User: A glutamate stands out beside an alanine-rich helical patch on this gene transfer agent protein from Rhodobacterales. A nanobody is modelled against that site, with these sequences.

Target: MEDELRALLRGAPAVSALAIGGVHWGARPQGRPLPAVVLHLIGGGEGATLKGGDGLEICRVQVDAWAPEPGEAMALRRAVTGLLHGYAGGGFRGIFEDGRRMDRQGGTNEAQRPWRASVDFVTNWKG

Starting nanobody: QVQLQESGGGLVQPGGSLRLSCAASGSTRSIYVIGWYRQVPGKERELVATILPTGRTRFADSARGRFTISRGNAKNTVYLQMNNLKPEDTAVYYCWSLSLGPGLVETWGQGTQVTVSS

Backbone model:
């Protein structure tokens, strides 16, 4: 599931053209530019196992769109949502938006306090 | 809806320069980002450069330092200035835009051939 989701986002022009810092699981690598997308696995639903080939894996994924400007973060989140909401393809039986929020990274360096536009998805995957 | 028309492609010698133009028409006020992709036959399209409404520009590593992207006075035309061209830059160049209307809409031009050959 994780590799396929990252590949889907990286392969879409609407996302890759905005997120020059790439798409990453867990954290944005040090030194990577903004904007960037960071993915977090924040919950497995009813635990369908991939072993045996019969299970539907249901996960909750937080997608963080990071950018230097709030409008850029919101545009990148909108591009991610436009790609993923209602998506079915490959192992994905469906992906659906389930909430969004916006904040700014805290810290003492005002010039390097990026904006984060977050959106959560429920993924239904069968690999 | 948005329509994109490229021009300025052609044959050029290595080390030469070309200027590509992309004229946008239709619902151009909804365009958030416009830029250029290129495609070598048998390969995936790759980003070359983009420009935001704020004037912020972005470049692929292969283009950085050799190419520039700009808007015309009316902001409905985008230019890609390509300098110090190399045979590796041979491709079909596509204008691309992303509009942020009620939905998310991508628009592609028809493409213009750039050939860098001695």
């Amino acid at each position: 599931m994780e590799d396929e989701l990252r590949a889907l986002l990286r392969g879409a022009p609407a996302v890759s053209a905005l997120a020059i810092g790439g798409v990453h699981w867990g954290a944005r690598p040090q030194g990577r530019p903004l904007p960037a997308v960071v993915l977090h696995l924040i919950g497995g639903g009813e635990g369908a196992t991939l072993k045996g080939g019969d299970g539907l894996e249901i996960c909750r994924v937080q997608v963080d769109a990071w950018a230097p400007e709030p409008g850029e973060a919101m545009a990148l989140r909108r591009a991610v949502t436009g790609l993923l909401h209602g998506y079915a393809g490959g192992g994905f039986r469906g992906i659906f938006e389930d909430g969004r929020r916006m904040d700014r990274q805290g810290g003492t360096n005002e010039a390097q306090r990026p904006w984060r536009a977050s959106v959560d998805f429920v993924t239904n995957w069968k690999g | 809806q948005v329509q994109l028309q490229e021009s300025g492609g052609g044959l050029v010698q290595p080390g030469g320069s070309l200027r590509l133009s992309c004229a946008a028409s239709g619902s151009t006020r909804s365009i958030y980002v416009i830029g250029w992709y290129r495609q070598v036959p048998g390969k995936e399209r790759e980003l070359v450069a983009t420009i935001l409404p704020t004037g912020r520009t972005r470049f692929a590593d292969s283009a950085r330092g050799r190419f520039t992207i700009s808007r015309g006075n009316a902001k409905n035309t985008v230019y890609l200035q390509m300098n110090n061209l190399k045979p590796e830059d041979t491709a079909v160049y596509y204008c691309w835009s992303l509009s942020l209307g009620p939905g998310l809409v991508e628009t592609w031009g028809q493409g213009t051939q750039v050939t860098v050959s001695s």

Where do they meet?

Expert: The structures and effects discussed here all come from computation, with no measurements behind them. Numbering runs sequentially along each chain. The glutamate is target E72, which faces CDR2. CDR1 lies against target L18 and A75, CDR3 reaches from target A14 to G82, and framework residues cover target P13 and A17. Each mutant is compared with the reference, the best design so far.

User: Is the predicted effect of R56K/R58L on affinity positive, negative or null?

Expert: Strongly negative. In CDR2, R56 forms a salt bridge with target E72, and R58 rests against target I20 and P35. Lysine keeps the charge, whereas leucine gives up charge and reach. That may matter, but the mutant cannot be placed reliably, so its contacts are unknown.

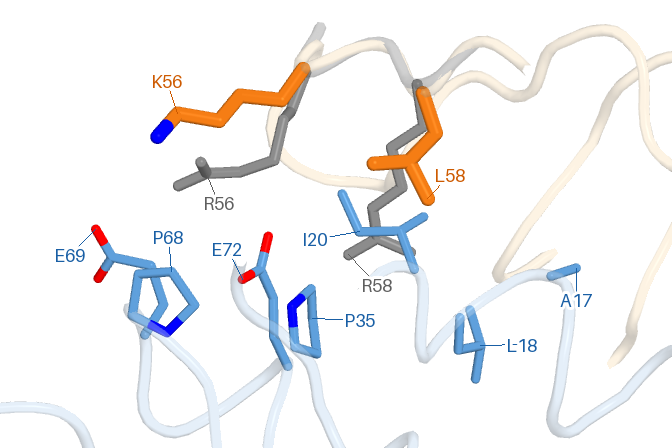
R56K/R58L overlaid on the reference pose near target I20, P35 and E72, with old side chains gray, new ones orange and target residues blue. In every panel, a dashed line is a polar contact in that particular model; only those that persist from model to model count as bonds in the text.

User: Is V33T/L52Y predicted to bind more strongly or more weakly?

Expert: Much more weakly. V33 in CDR1 touches target L18, and L52 in CDR2 lies against target E72. Threonine brings a hydroxyl to a greasy contact and tyrosine adds bulk. Either could explain why no dependable pose emerges.

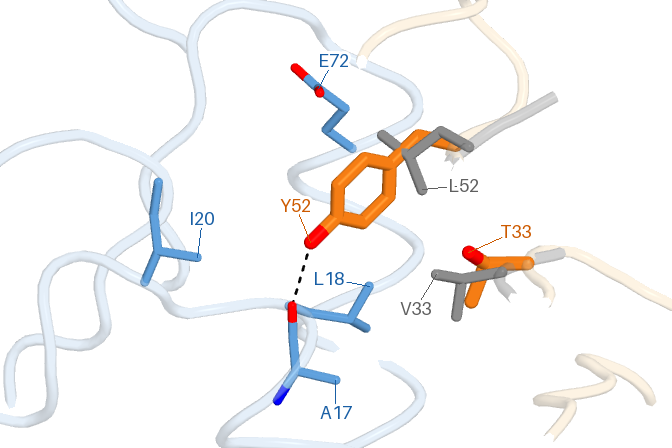
V33T/L52Y near target L18 and E72.

User: Is Y32H/R56Q/R58L expected to enhance or reduce affinity?

Expert: To reduce it sharply. Y32 in CDR1 covers target L18 and A75, and histidine is smaller and more polar. Both CDR2 charges also go, including the partner of target E72. With the placement uncertain, no single change can be blamed.

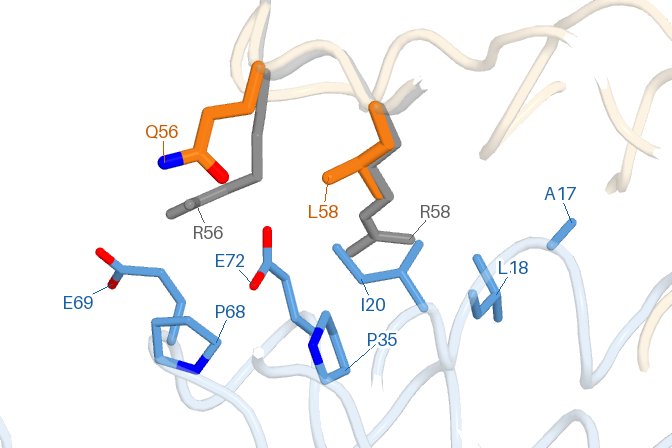
R56Q/R58L overlaid on the reference pose near target I20, P35 and E72.

User: True or false: Y32L/L98I/L100W changes predicted binding very little.

Expert: False; it deteriorates greatly. In CDR3, L98 meets target A14 and L100 meets target A75. All the replacements are hydrophobic, yet no convincing complex forms, suggesting that shape matters as well as greasiness.

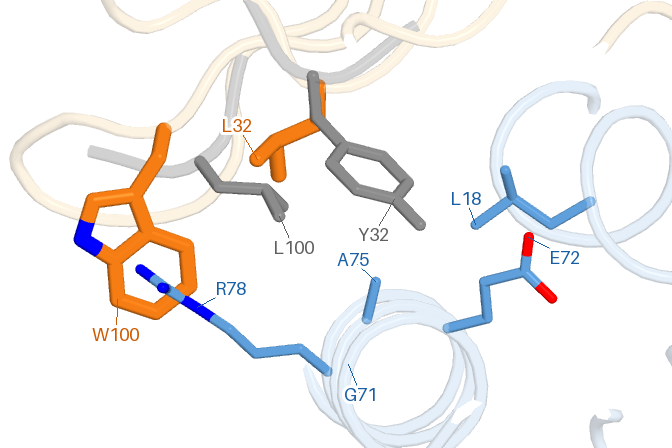
Y32L/L100W overlaid on the reference pose near target L18, A75 and R78.

User: What effect is Y32F/G103V predicted to have?

Expert: A large negative one. Phenylalanine keeps the ring that covers target L18 and A75, and G103 in CDR3 has no lasting target contact, so the contacts don't explain the unresolved pose. The missing hydroxyl or a stiffer loop might.

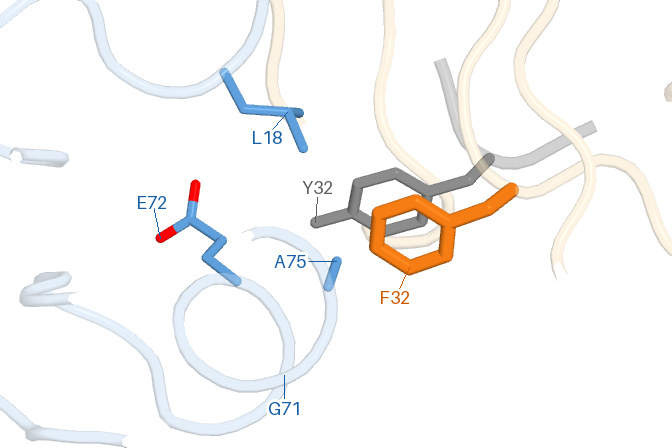
Y32F near target L18 and A75.

User: Stronger or weaker predicted binding for R56K/L104V?

Expert: Much stronger, and this mutant becomes the reference. K56 keeps the salt bridge to target E72, V104 in CDR3 covers target A79 and G82 as leucine does, and L98 gains contact with target L18. A shorter side chain may let the loop settle closer to the helix, though neither change is tested alone. Since lysine works here, R58L becomes the likelier liability in the first mutant.

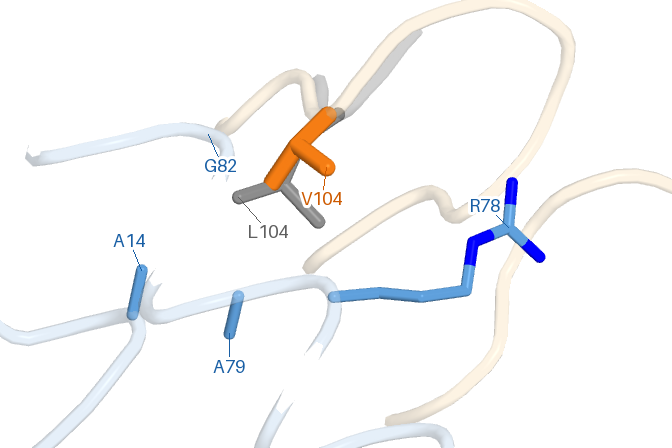
L104V near target R78, A79 and G82.

User: Should G101F/V104Y/E106Q be affinity-enhancing or affinity-reducing?

Expert: It is expected to be heavily reducing. The backbone of G101 hydrogen-bonds to target R78, which F101 only grazes. Q106 merely brushes target P13 and A14, where E106 sits against A14, and L98 loses target L18.

There are gains: Y104 adds target A14, nanobody W96 also reaches it, and framework Y37 hydrogen-bonds to target S16 and the P13 backbone. These apparently fail to offset the disturbance to CDR3.

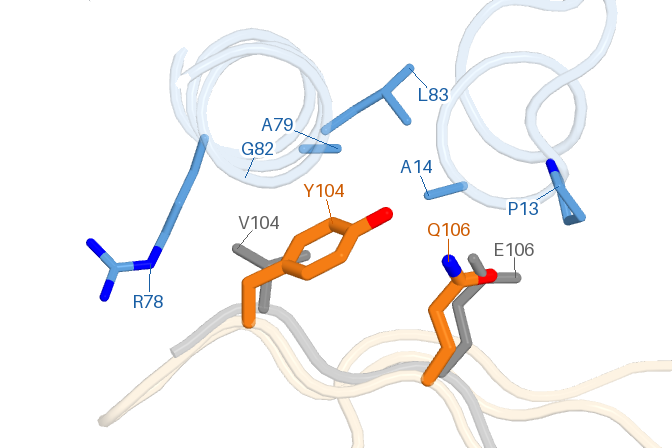
V104Y/E106Q near target P13, A14, A79 and G82.

User: True or false: Y32R/L100P leaves predicted binding about the same.

Expert: False; it falls steeply, and the pose is indeterminate. In the reference, L100 touches target A75 and R78 and hydrogen-bonds to R78 through its backbone. Proline could distort that backbone, while R32 would put a charge against target L18.

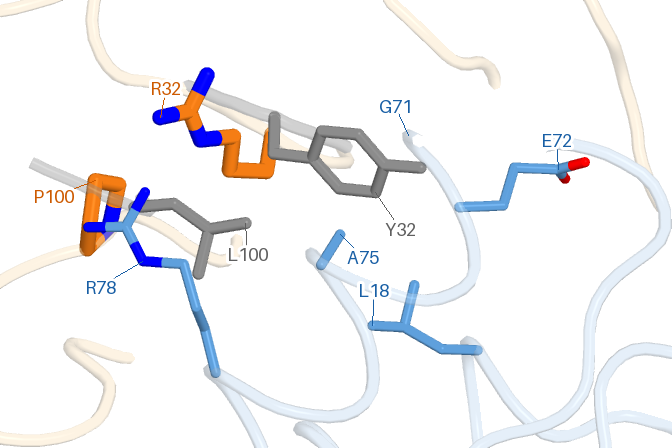
Y32R/L100P overlaid on the reference pose near target L18, A75 and R78.

User: Positive, negative or null for Y32I/G101I?

Expert: Strongly negative in the prediction, with no trustworthy placement. Isoleucine removes the ring over target L18 and A75. At 101, its branching may restrict the backbone shape that bonds to target R78.

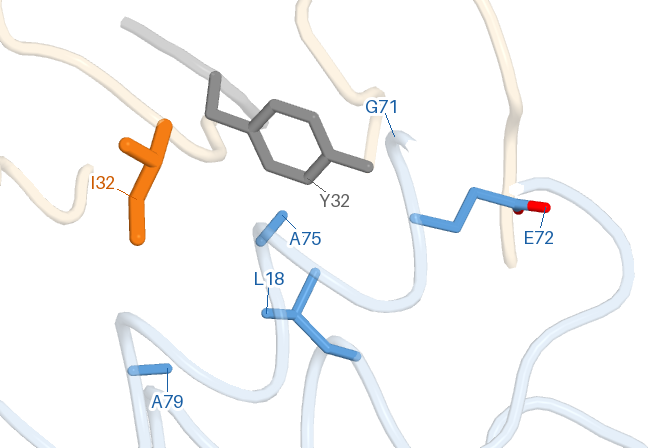
Y32I near target L18 and A75.

User: Does R58G/L98S come out stronger or weaker?

Expert: Predicted binding is far weaker. In this reference, R58 bridges to target E72 besides touching I20 and P35, and L98 spans target A14 and L18. Glycine and serine offer little to fill either space, which may be why the nanobody finds no settled position.

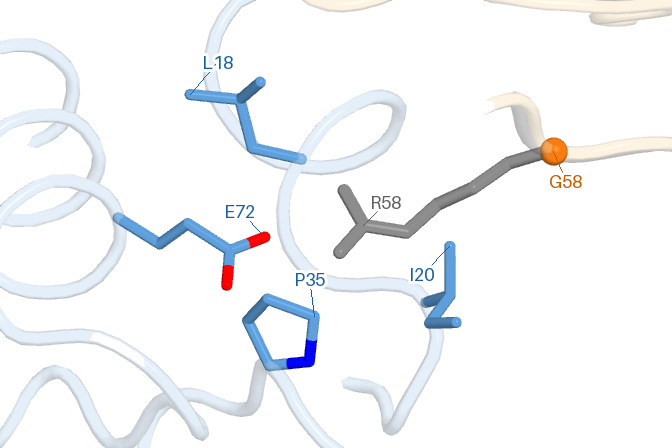
R58G overlaid on the reference pose near target I20, P35 and E72.

User: Is K56N/R58F/W96M expected to enhance affinity or reduce it?

Expert: To reduce it greatly. Neither asparagine nor phenylalanine can form a salt bridge with target E72, and methionine lacks the broad ring that W96 lays over target P13 and A17. The pose is too uncertain to show which loss matters most.

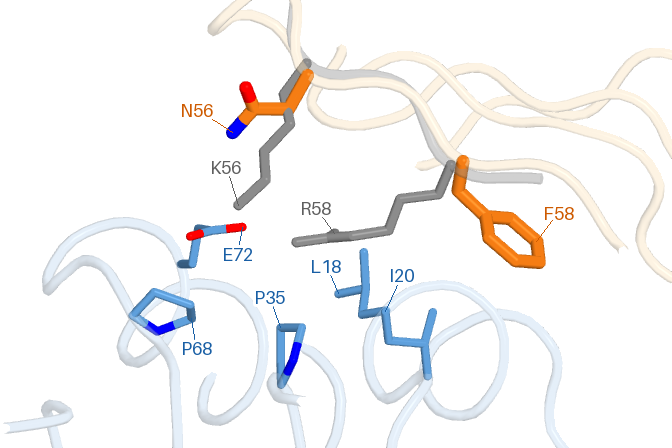
K56N/R58F overlaid on the reference pose near target I20, P35 and E72.

User: True or false: K56L/L98E makes little difference to predicted binding.

Expert: False; it worsens drastically, with no credible pose. Leucine cannot pair with the charge of target E72, and burying a glutamate against target A14 and L18 would probably be costly.

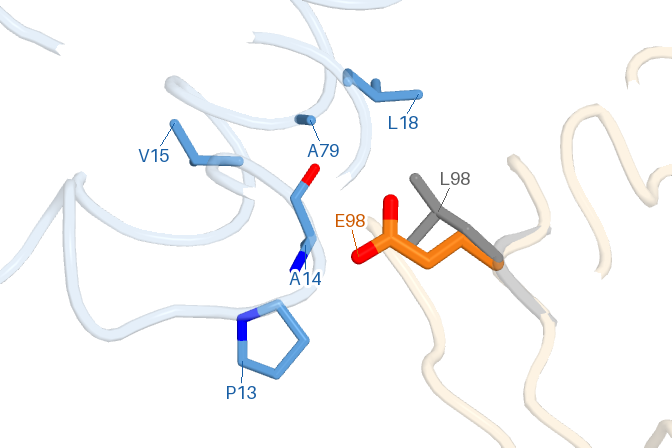
L98E overlaid on the reference pose near target A14 and L18.

User: Which way does L52F/K56E/L98N move predicted affinity?

Expert: Far downward, and the complex is poorly defined. L52 only skims target E72 in this reference, so phenylalanine's role is unclear. E56 would plausibly repel E72, and N98 brings a polar amide to the nonpolar target A14 and L18.

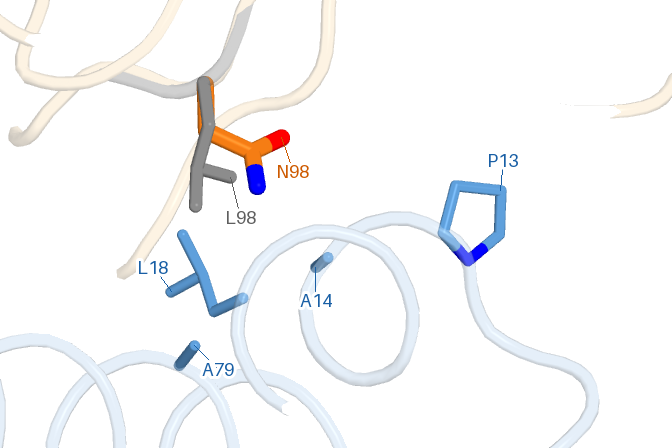
L98N overlaid on the reference pose near target A14 and L18.

User: Stronger or weaker for V33D/K56S/G101S?

Expert: Much weaker, by prediction, and the nanobody adopts a different pose. D33 leaves target L18 and just brushes G71. S56 and S101 make no sustained contact, so their links to target E72 and R78 disappear. Disturbing all three CDRs may leave too little to hold the original orientation.

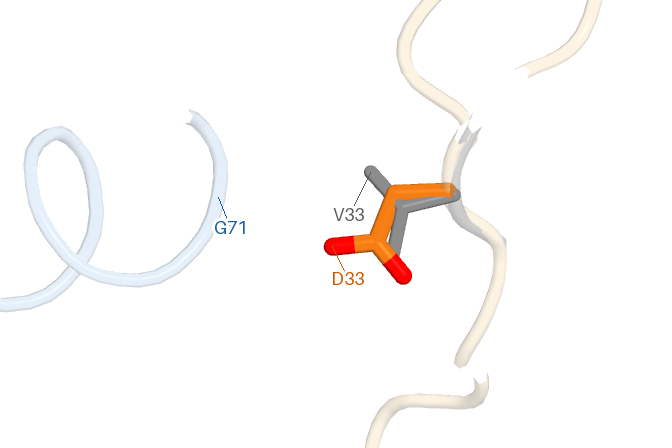
V33D near target G71, with the reference nanobody overlaid on the new pose.

User: Is P53N/T57A/P102G expected to be enhancing or reducing?

Expert: Plainly enhancing, so it becomes the reference. Positions 53 and 57 in CDR2 make no consistent target contact before or after. G102 in CDR3 lightly touches target R78, which proline does not, and L52 firms up against target E72. Removing prolines may let the loops adjust, but the contacts explain little and the credit belongs to the set.

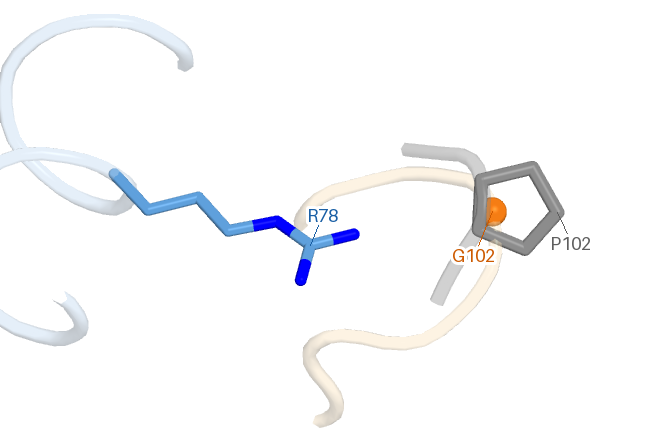
P102G near target R78.

User: True or false: Y32T/L100T/G102A hardly alters predicted binding.

Expert: False; it drops severely, and no reliable pose remains. The threonines are smaller and more polar than the residues covering target L18, A75 and R78, and alanine may limit the loop's freedom beside R78.

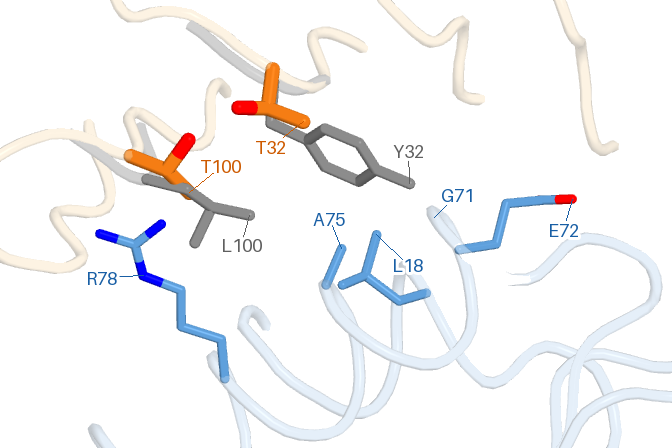
Y32T/L100T overlaid on the reference pose near target L18, A75 and R78.

User: Which design is best overall?

Expert: The one carrying P53N/R56K/T57A/P102G/L104V. It is predicted to bind far better than the start, with moderate confidence in its interface.

Final nanobody: QVQLQESGGGLVQPGGSLRLSCAASGSTRSIYVIGWYRQVPGKERELVATILNTGKARFADSARGRFTISRGNAKNTVYLQMNNLKPEDTAVYYCWSLSLGGGVVETWGQGTQVTVSS

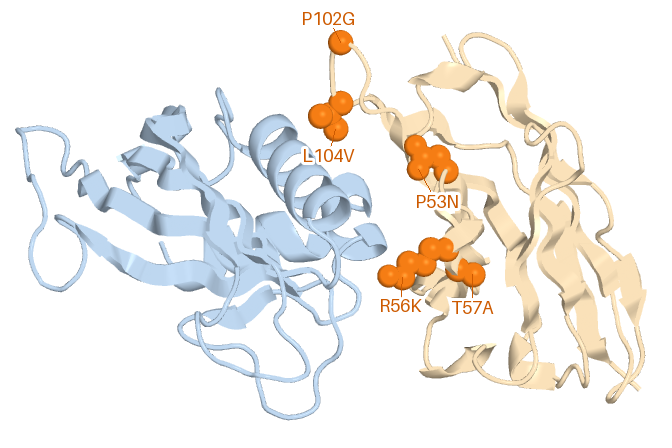
The final complex, with the target pale blue, the nanobody pale orange and side chains that differ from the start as orange spheres.

User: What does this target want from a binder?

Expert: The predictions favor positive charges beside target E72, supplied by K56 and R58, with hydrophobic cover nearby. Nanobody Y32, V33 and L98 surround target L18, while Y37, L47, W96 and W108 cover the target's P13 and A17 patch. In CDR3, L100 and G101 offer backbone hydrogen bonds to target R78, and compact V104 fits over target A79 and G82.

They disfavor removing those charges, putting polar groups at 33 or 98, replacing Y32 or L100, and adding side chains at 101. Every mutant combines changes, so these preferences are inferences about individual positions. The favored designs keep the main contacts, using conservative swaps there and making bolder changes at neighbouring loop positions.